# Fitting an antibody to the tail of a ubiquitin-like protein

An isoleucine near the target's C-terminus is the landmark of this site, a hydrophobic side chain among acidic loops, touched by both chains of the starting antibody Fv. The target is a ubiquitin-like domain-containing protein from Halobacteria. None of these binders has been made or assayed, so every structure and outcome is a prediction.

Target sequence: MGERIHVEGTEVPVESGTTVQQLKERLGRDDGELATYEENGEVKVLGDRDIVADAVPEETNIILTDINT

Starting design: VH: QVQLQQSGPELEKPGASVKISCKASGYTFTEDLVNWVKQSHGKSLEWIGLILPGVTYESYNQKFRGKATLTVDKSSSTAYMDLLSLTSEDSAVYFCARVDLELKKFDYWGSGTPVTVSS VL: DIELTQSPAIMSASPGEKVTMTCSASSSRYKVHWYQQKSGTSPKRWIYDTSKLQSGVPGRFSGSGSGNSYSLTISSVEAEDDATYYCQQFYYLQKTFGSGTKVEIK

Predicted starting complex, target first:
Amino acid sequence: MGERIHVEGTEVPVESGTTVQQLKERLGRDDGELATYEENGEVKVLGDRDIVADAVPEETNIILTDINT
Amino acid sequence: QVQLQQSGPELEKPGASVKISCKASGYTFTEDLVNWVKQSHGKSLEWIGLILPGVTYESYNQKFRGKATLTVDKSSSTAYMDLLSLTSEDSAVYFCARVDLELKKFDYWGSGTPVTVSS
Amino acid sequence: DIELTQSPAIMSASPGEKVTMTCSASSSRYKVHWYQQKSGTSPKRWIYDTSKLQSGVPGRFSGSGSGNSYSLTISSVEAEDDATYYCQQFYYLQKTFGSGTKVEIK
């Protein structure tokens, strides 16, 4: 049973126990990209070891930003 | 015009602490990240860590955990780095640098803060 | 322990010569940045995402590479290119600078 989230506006089903790092790998994204989401108008950061389904509710939009600058 | 104004040179004794400031102007402080970089006596650059002033996020080079602490004061658009338990190996020039998260046109660096720890 | 090794550590060149320096990563990477630092000044990002020149960087500079090996080339050096050049990568939300290549223009 998966959780439905969005990555940069695109719906992505996420299985229980999937980490942010695993999500980035599955989507072919750079492992150095920082994952963020908005909560009550504030930007929050997700760590690579956070379990996506535990860290954010369904329908959350996650943004991946390259901070290798 | 983007500027990062760093505090002036520090001369300290071993075991002391120092707090270096980096005052930002000419951009929205909370929208970009601030990096801190060490350069010992004209040697290679060492990344210390970064802080995102707009959120609660700091990332540190493992070598500097327990040595450096990064903070911000959003009301004054100022980033700070505390260096603790100074030794002669901490003698270096310390730079702050602003990085644009959305546009990779220019980085902006402070002019550096020399720290000298007397042996 | 991720290292970026640059070669050579020091080189001399005369105006008009082609200069190439390398940056070797201990693990495979997707891309690196290059910084130029002139004596007594702060660094400046010079090339980003391996091959893209920062605005204002002369066209004689180029970057290339992939995986474990990256290069910065100056097709015809000029006196103003006298500087130290650093490569840099971002690995698991950590930044690492290379050891540097000091270019001395005669």
């Amino acid at each position: 049973m998966g959780e439905r989230i969005h990555v940069e506006g695109t719906e992505v089903p996420v299985e229980s126990g999937t980490t942010v790092q695993q999500l980035k790998e599955r989507l072919g994204r750079d492992d150095g990209e920082l994952a963020t989401y908005e909560e009550n108008g504030e930007v929050k950061v997700l760590g690579d070891r956070d379990i996506v389904a535990d860290a954010v509710p369904e329908e959350t939009n996650i943004i991946l930003t390259d901070i290798n600058t | 015009q983007v500027q990062l104004q760093q505090s002036g040179p520090e001369l300290e004794k071993p075991g002391a602490s120092v707090k270096i400031s980096c005052k930002a102007s000419g951009y929205t402080f909370t929208e970009d990240l601030v990096n801190w970089v060490k350069q010992s006596h004209g040697k290679s650059l060492e990344w210390i860590g970064l802080i995102l002033p707009g959120v609660t996020y700091e990332s540190y080079n493992q070598k500097f955990r327990g040595k450096a602490t990064l903070t911000v004061d959003k009301s004054s658009s100022t980033a700070y780095m505390d260096l603790l338990s100074l030794t002669s190996e901490d003698s270096a020039v310390y730079f702050c640098a602003r990085v644009d998260l959305e546009l990779k046109k220019f980085d902006y660096w402070g002019s550096g803060t020399p720290v000298t720890v007397s042996s | 322990d991720i290292e970026l090794t640059q070669s050579p550590a020091i080189m001399s060149a005369s105006p008009g010569e082609k200069v190439t320096m390398t940056c070797s990563a201990s693990s495979s990477r997707y891309k690196v940045h290059w910084y130029q630092q002139k004596s007594g000044t702060s660094p400046k990002r010079w090339i980003y995402d391996t091959s893209k020149l920062q605005s204002g960087v002369p066209g004689r500079f180029s970057g290339s590479g992939s995986g474990n090996s990256y290069s910065l080339t100056i097709s015809s050096v000029e006196a103003e290119d006298d500087a130290t050049y650093y490569c840099q990568q971002f690995y698991y939300l950590q930044k690492t600078f290379g050891s540097g290549t000091k270019v001395e223009i005669k």

Numbering runs sequentially along each chain. Antibody residues are marked heavy or light, and unmarked residues belong to the target. Each trial modifies the parent sequence, the best design so far.

## Trial 1: light L93->Y/K95->Y

With light L93->Y/K95->Y, computed binding goes down. In the parent sequence, light L93 rests against G32, L34 and I67, while light K95 hydrogen-bonds to the T69 backbone. The variant cannot be placed reliably on the target, and neither replacement can be blamed alone.

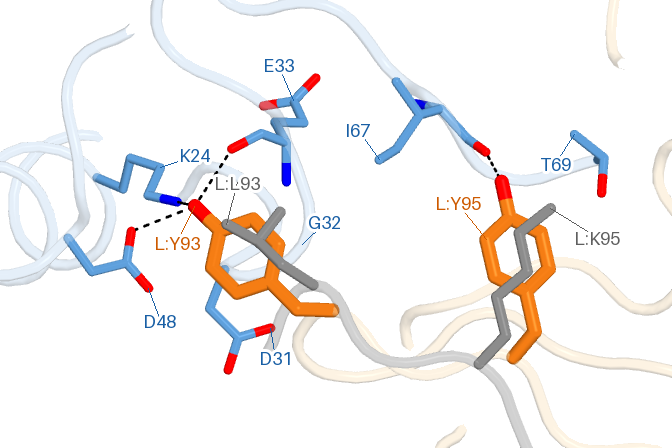
Light L93->Y/K95->Y near target G32, I67 and T69, with old side chains gray, new ones orange and target residues blue. Each close-up shows one of several predicted models, with close polar atoms joined by dashes; the text follows the consensus of the predictions, so the two can differ.

## Trial 2: heavy K104->R, light Y30->S/F90->M/L93->Y

These four replacements give a poorer predicted binder. They alter heavy K104, which forms a salt bridge with D66, and three light side chains that together cover D30, G32, L34, I67 and N68. No dependable structure emerges to show which matters.

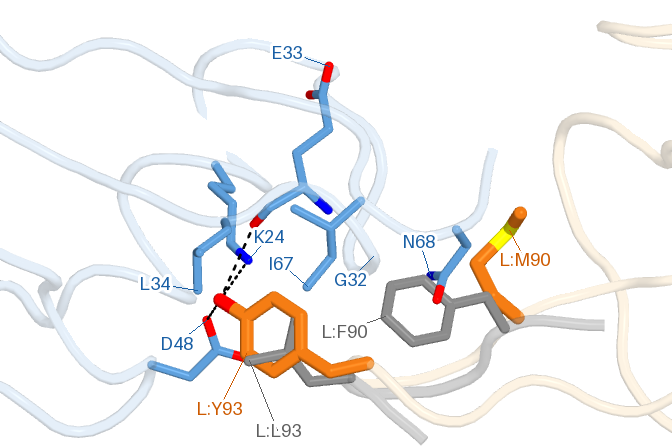
Light F90->M/L93->Y beside target G32, L34, I67 and N68.

## Trial 3: heavy V55->I

Heavy V55->I leaves computed binding about level and is not kept. The valine, in CDR-H2, touches strand residues V43 and V45. Isoleucine touches only V43, so its extra carbon brings no evident benefit.

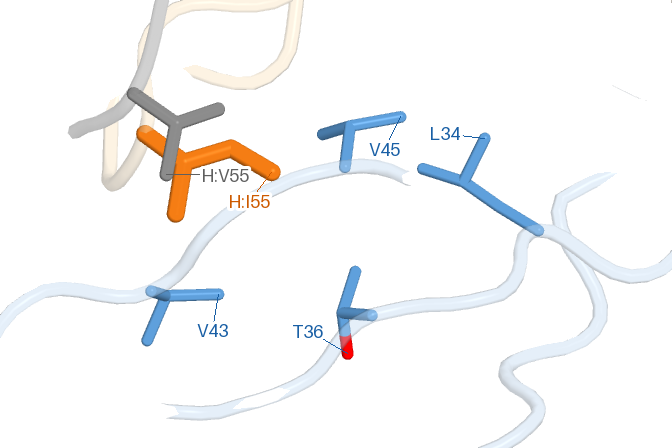
Heavy V55->I beside target V43 and V45.

## Trial 4: heavy L33->M/V99->T, light F90->Y/K95->V

Computed binding falls with this set. All four original residues hold the target's tail: heavy L33 at I67, light F90 at I67 and N68, and heavy V99 and light K95 at T69. The new contacts are too uncertain to interpret.

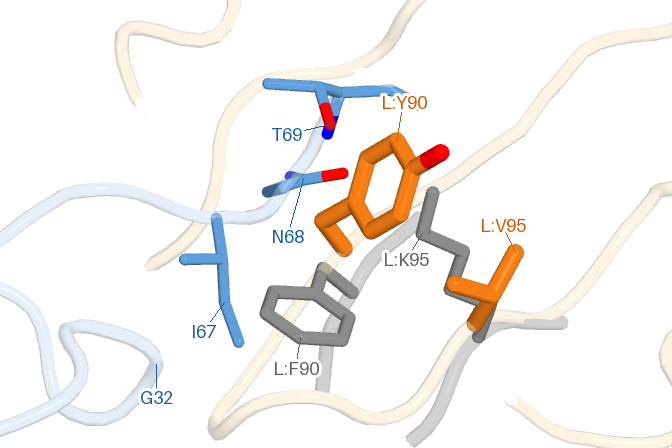
Light F90->Y/K95->V, overlaid on the parent's pose, near target I67, N68 and T69.

## Trial 5: light Y30->S/L93->R

Light Y30->S/L93->R makes a better predicted binder and becomes the parent sequence. Like leucine, light R93 lies against G32 and I67, but it adds a salt bridge to D48 and hydrogen bonds to the G32 and E33 backbones. These plausibly outweigh its closeness to positively charged K24, though the trial does not isolate the arginine. Light S30 gives up the tyrosine's contact with D30, and light K31 loses its salt bridge to D66.

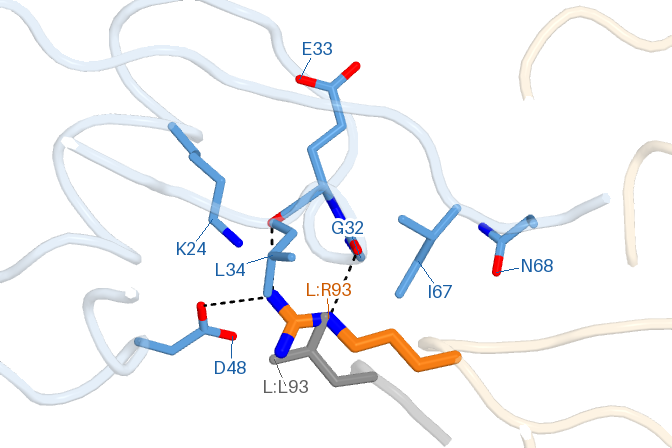
Light L93->R among target K24, G32, E33 and D48.

## Trial 6: light K95->Y

Light K95->Y alone sends computed binding sharply down. The lysine, in CDR-L3, donates a hydrogen bond to the backbone of terminal T69. The variant has no trustworthy placement, but a rigid, neutral ring seems a poor substitute for a flexible, charged amine.

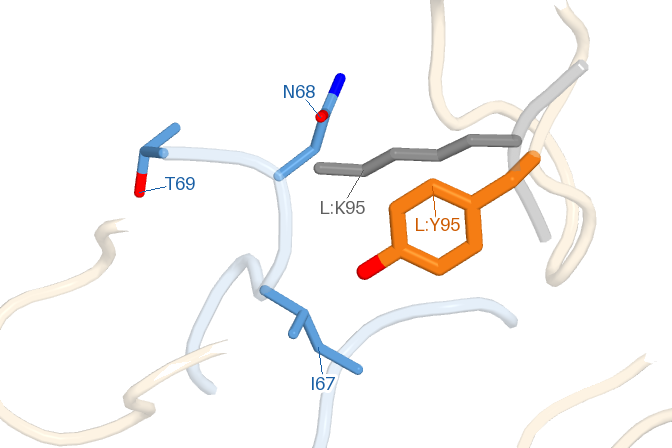
Light K95->Y beside target I67, N68 and T69.

## Trial 7: heavy L52->M/V55->A/Y57->H/L103->V

This combination is a far poorer predicted binder. Heavy V55 and Y57 cover the hydrophobic patch of L34, V43, V45 and I67, heavy L52 grazes it, and heavy L103 meets T69. Three of the side chains shrink, which may loosen the fit, but no reliable structure confirms that.

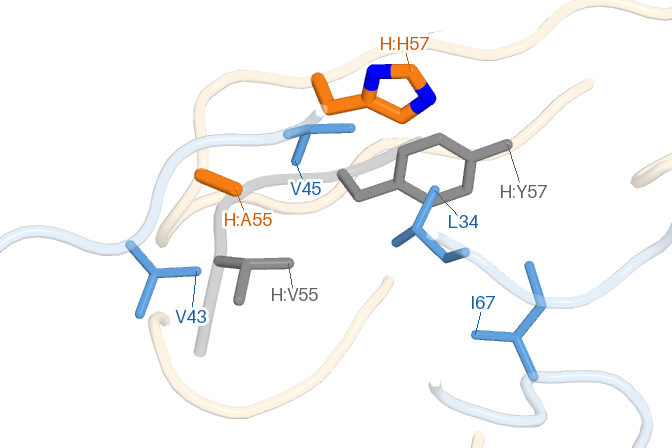
Heavy V55->A/Y57->H near target L34, V43, V45 and I67.

## Trial 8: heavy Y57->F/L101->F

Heavy Y57->F/L101->F lowers computed binding. The antibody shifts on the target: heavy F57 keeps L34 and I67 but leaves V45 for G32, E33 and D48, while heavy residue 101 moves from I67 to L34. Heavy V55 also loses V43. New contacts apparently need not repay those they displace.

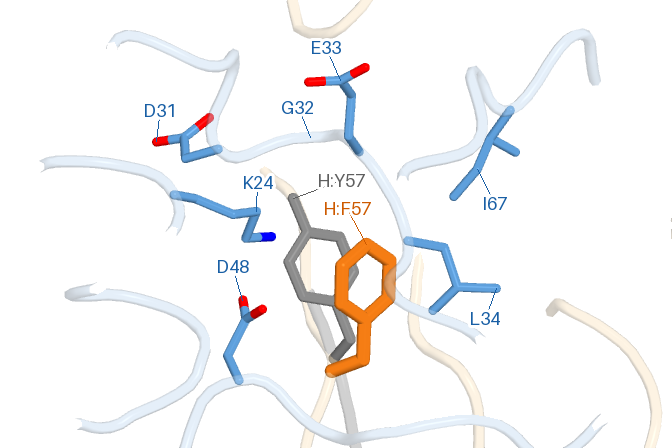
Heavy Y57->F near target G32, L34, D48 and I67, with the parent overlaid on the new pose.

## Trial 9: heavy L101->F, light Y92->S

Computed binding drops steeply for this pair. In the parent sequence, heavy L101 leans on I67, while light Y92 covers D31 and G32 and hydrogen-bonds to D48. Crowding from phenylalanine or lost reach from serine could be responsible; the variant's position is too uncertain to tell.

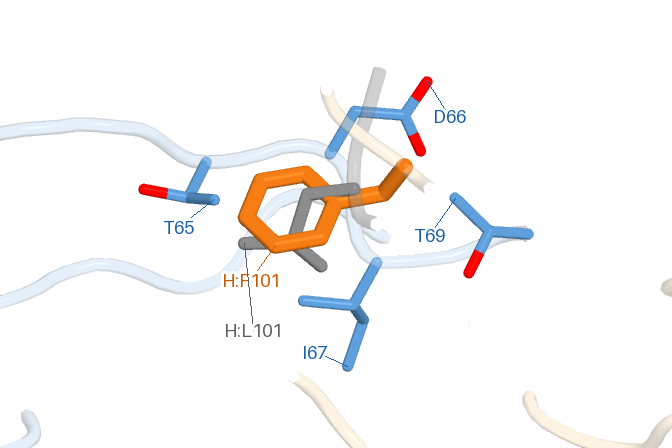
Heavy L101->F, overlaid on the parent's pose, near target T65 and I67.

## Trial 10: light K95->T

Light K95->T yields a much poorer predicted binder, with no dependable placement. Threonine can donate a hydrogen bond but is probably too short to reach the T69 backbone. Since both large and small neutral replacements fail, lysine's combination of length and charge appears important.

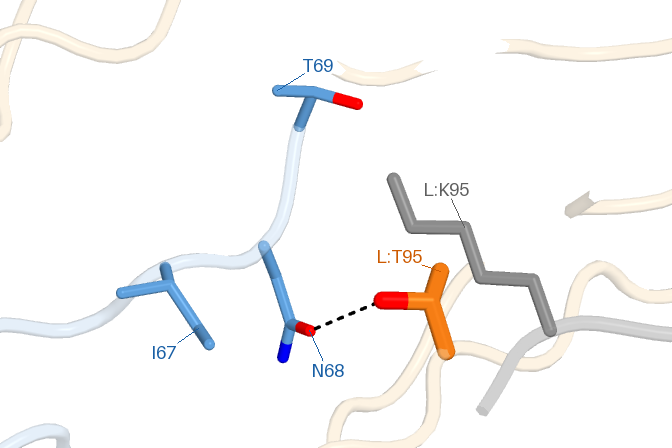
Light K95->T beside target I67, N68 and T69.

## Trial 11: light K31->R

Computed binding goes up with light K31->R, which is carried forward. The lysine, in CDR-L1, has no lasting contact in the parent sequence, whereas arginine restores the salt bridge to D66, probably helped by its longer reach and broad charged head. Elsewhere, light K95 switches its hydrogen bond from the T69 backbone to that of I67, and heavy L101 loses contact with I67.

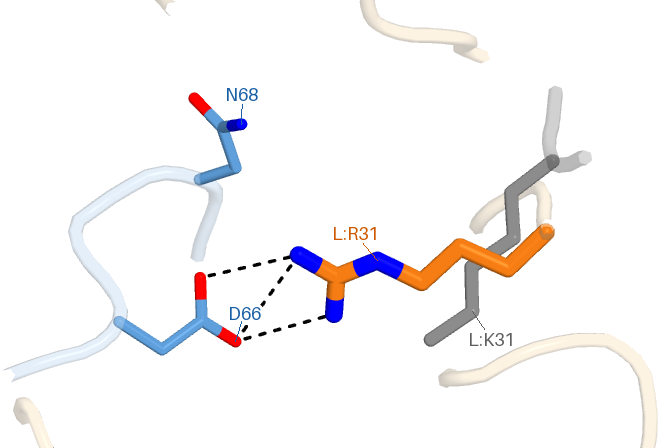
Light K31->R beside target D66 and N68.

## Trial 12: light Y92->D/K95->F

Light Y92->D/K95->F is a far poorer predicted binder. In a shifted complex, light D92 gains a salt bridge to R49 but abandons the packing on D31 and G32 and brings negative charge close to D48. Light F95 merely brushes I67, losing the lysine's hydrogen bond. Either replacement could be costly.

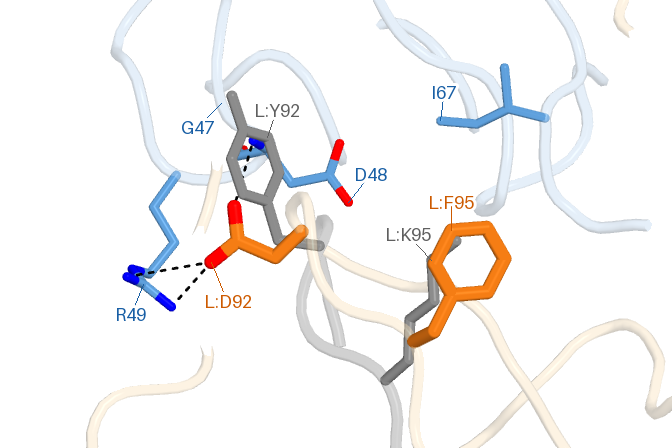
Light Y92->D/K95->F near target D48, R49 and I67, with the parent overlaid on the new pose.

## Trial 13: heavy T56->I/L101->F

Heavy T56->I/L101->F takes computed binding far down. Heavy T56 only grazes V45, heavy L101 now rests on T65, and the variant cannot be reliably positioned. Every trial containing heavy F101 has lost ground, suggesting the ring fits badly, although it is never tried alone.

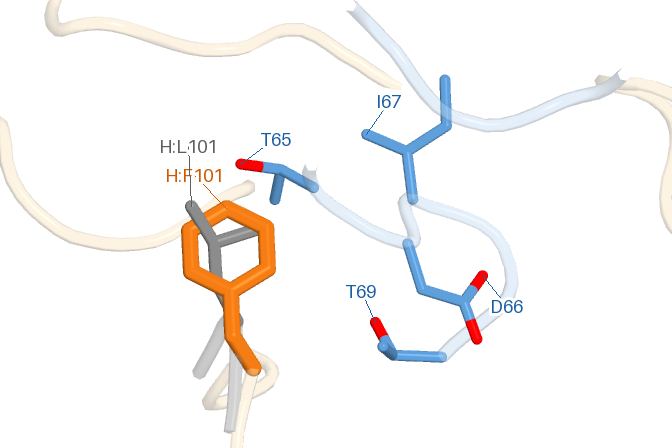
Heavy L101->F near target T65, D66 and I67.

## Trial 14: heavy Y57->F/D107->Q, light V32->S/R93->Y

Together these raise computed binding, and all four enter the parent sequence. Light Y93 keeps the arginine's packing and hydrogen-bonds to both K24 and D48, giving up a salt bridge but removing the like charge beside K24. Heavy Q107 reaches the T69 backbone with a hydrogen bond, where aspartate has no stable contact. Heavy F57 retains L34, V45 and I67, and light residue 32 stays off the target.

No single replacement can claim the gain. Light Y93 and heavy F57 both appear in earlier losing sets, so a failed combination does not rule out its members.

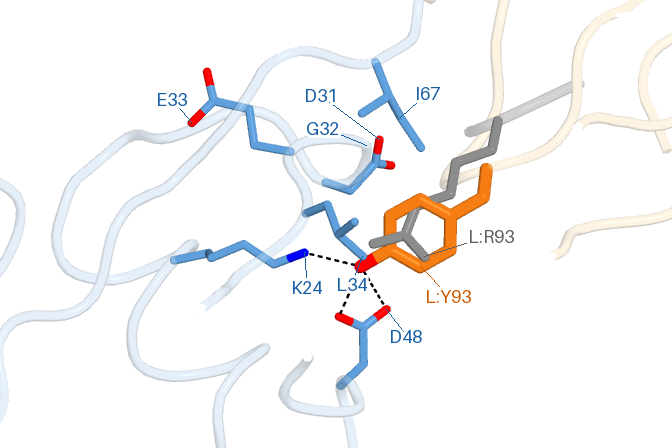
Light R93->Y among target K24, G32, L34, D48 and I67.

## Trial 15: heavy L101->I, light R29->A/R31->H/F90->M

The result is a much poorer predicted binder. Light A29 and H31 lose the arginines' salt bridges to D31 and D66, a likely but unisolated cause. Heavy I101 touches T65 instead of I67. Broader packing by light M90 and a salt bridge from heavy K104 to D66 do not compensate.

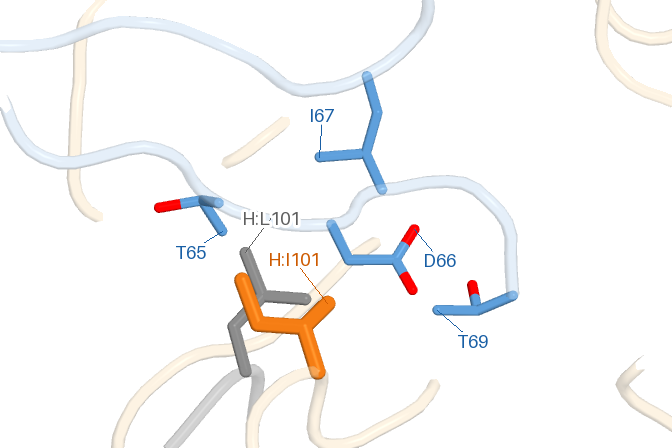
Heavy L101->I near target T65 and I67.

## The resulting design

The design from trial 14 is the best overall, a far better predicted binder than the start, with moderate confidence in its modelled interface. It carries heavy Y57->F/D107->Q and light Y30->S/K31->R/V32->S/L93->Y.

Final sequence: VH: QVQLQQSGPELEKPGASVKISCKASGYTFTEDLVNWVKQSHGKSLEWIGLILPGVTFESYNQKFRGKATLTVDKSSSTAYMDLLSLTSEDSAVYFCARVDLELKKFQYWGSGTPVTVSS VL: DIELTQSPAIMSASPGEKVTMTCSASSSRSRSHWYQQKSGTSPKRWIYDTSKLQSGVPGRFSGSGSGNSYSLTISSVEAEDDATYYCQQFYYYQKTFGSGTKVEIK

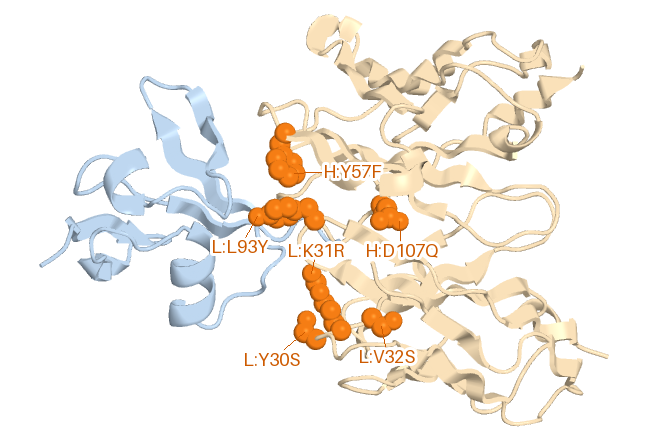
The whole final complex, with the target pale blue, the binder pale orange and side chains that differ from the start as orange spheres.

## What this target wants

The predictions favor hydrophobic cover over L34, V43, V45 and I67, supplied by heavy L33, L50, V55, F57 and L101. Around it, they favor long, positive side chains: light R29 for D31, light R31 for D66 and light K95 for the tail's backbone. Single replacements support the last two directly. Evidence from combinations favors light Y92 against D31, a neutral hydrogen-bonding ring at light 93 between K24 and D48, and a donor at heavy 107 for T69.

The predictions argue most clearly against replacing light K95 with a neutral residue. More tentatively, they disfavor phenylalanine at heavy 101, small or acidic residues at light 92, smaller side chains over the hydrophobic patch, and loss of the CDR-L1 arginines.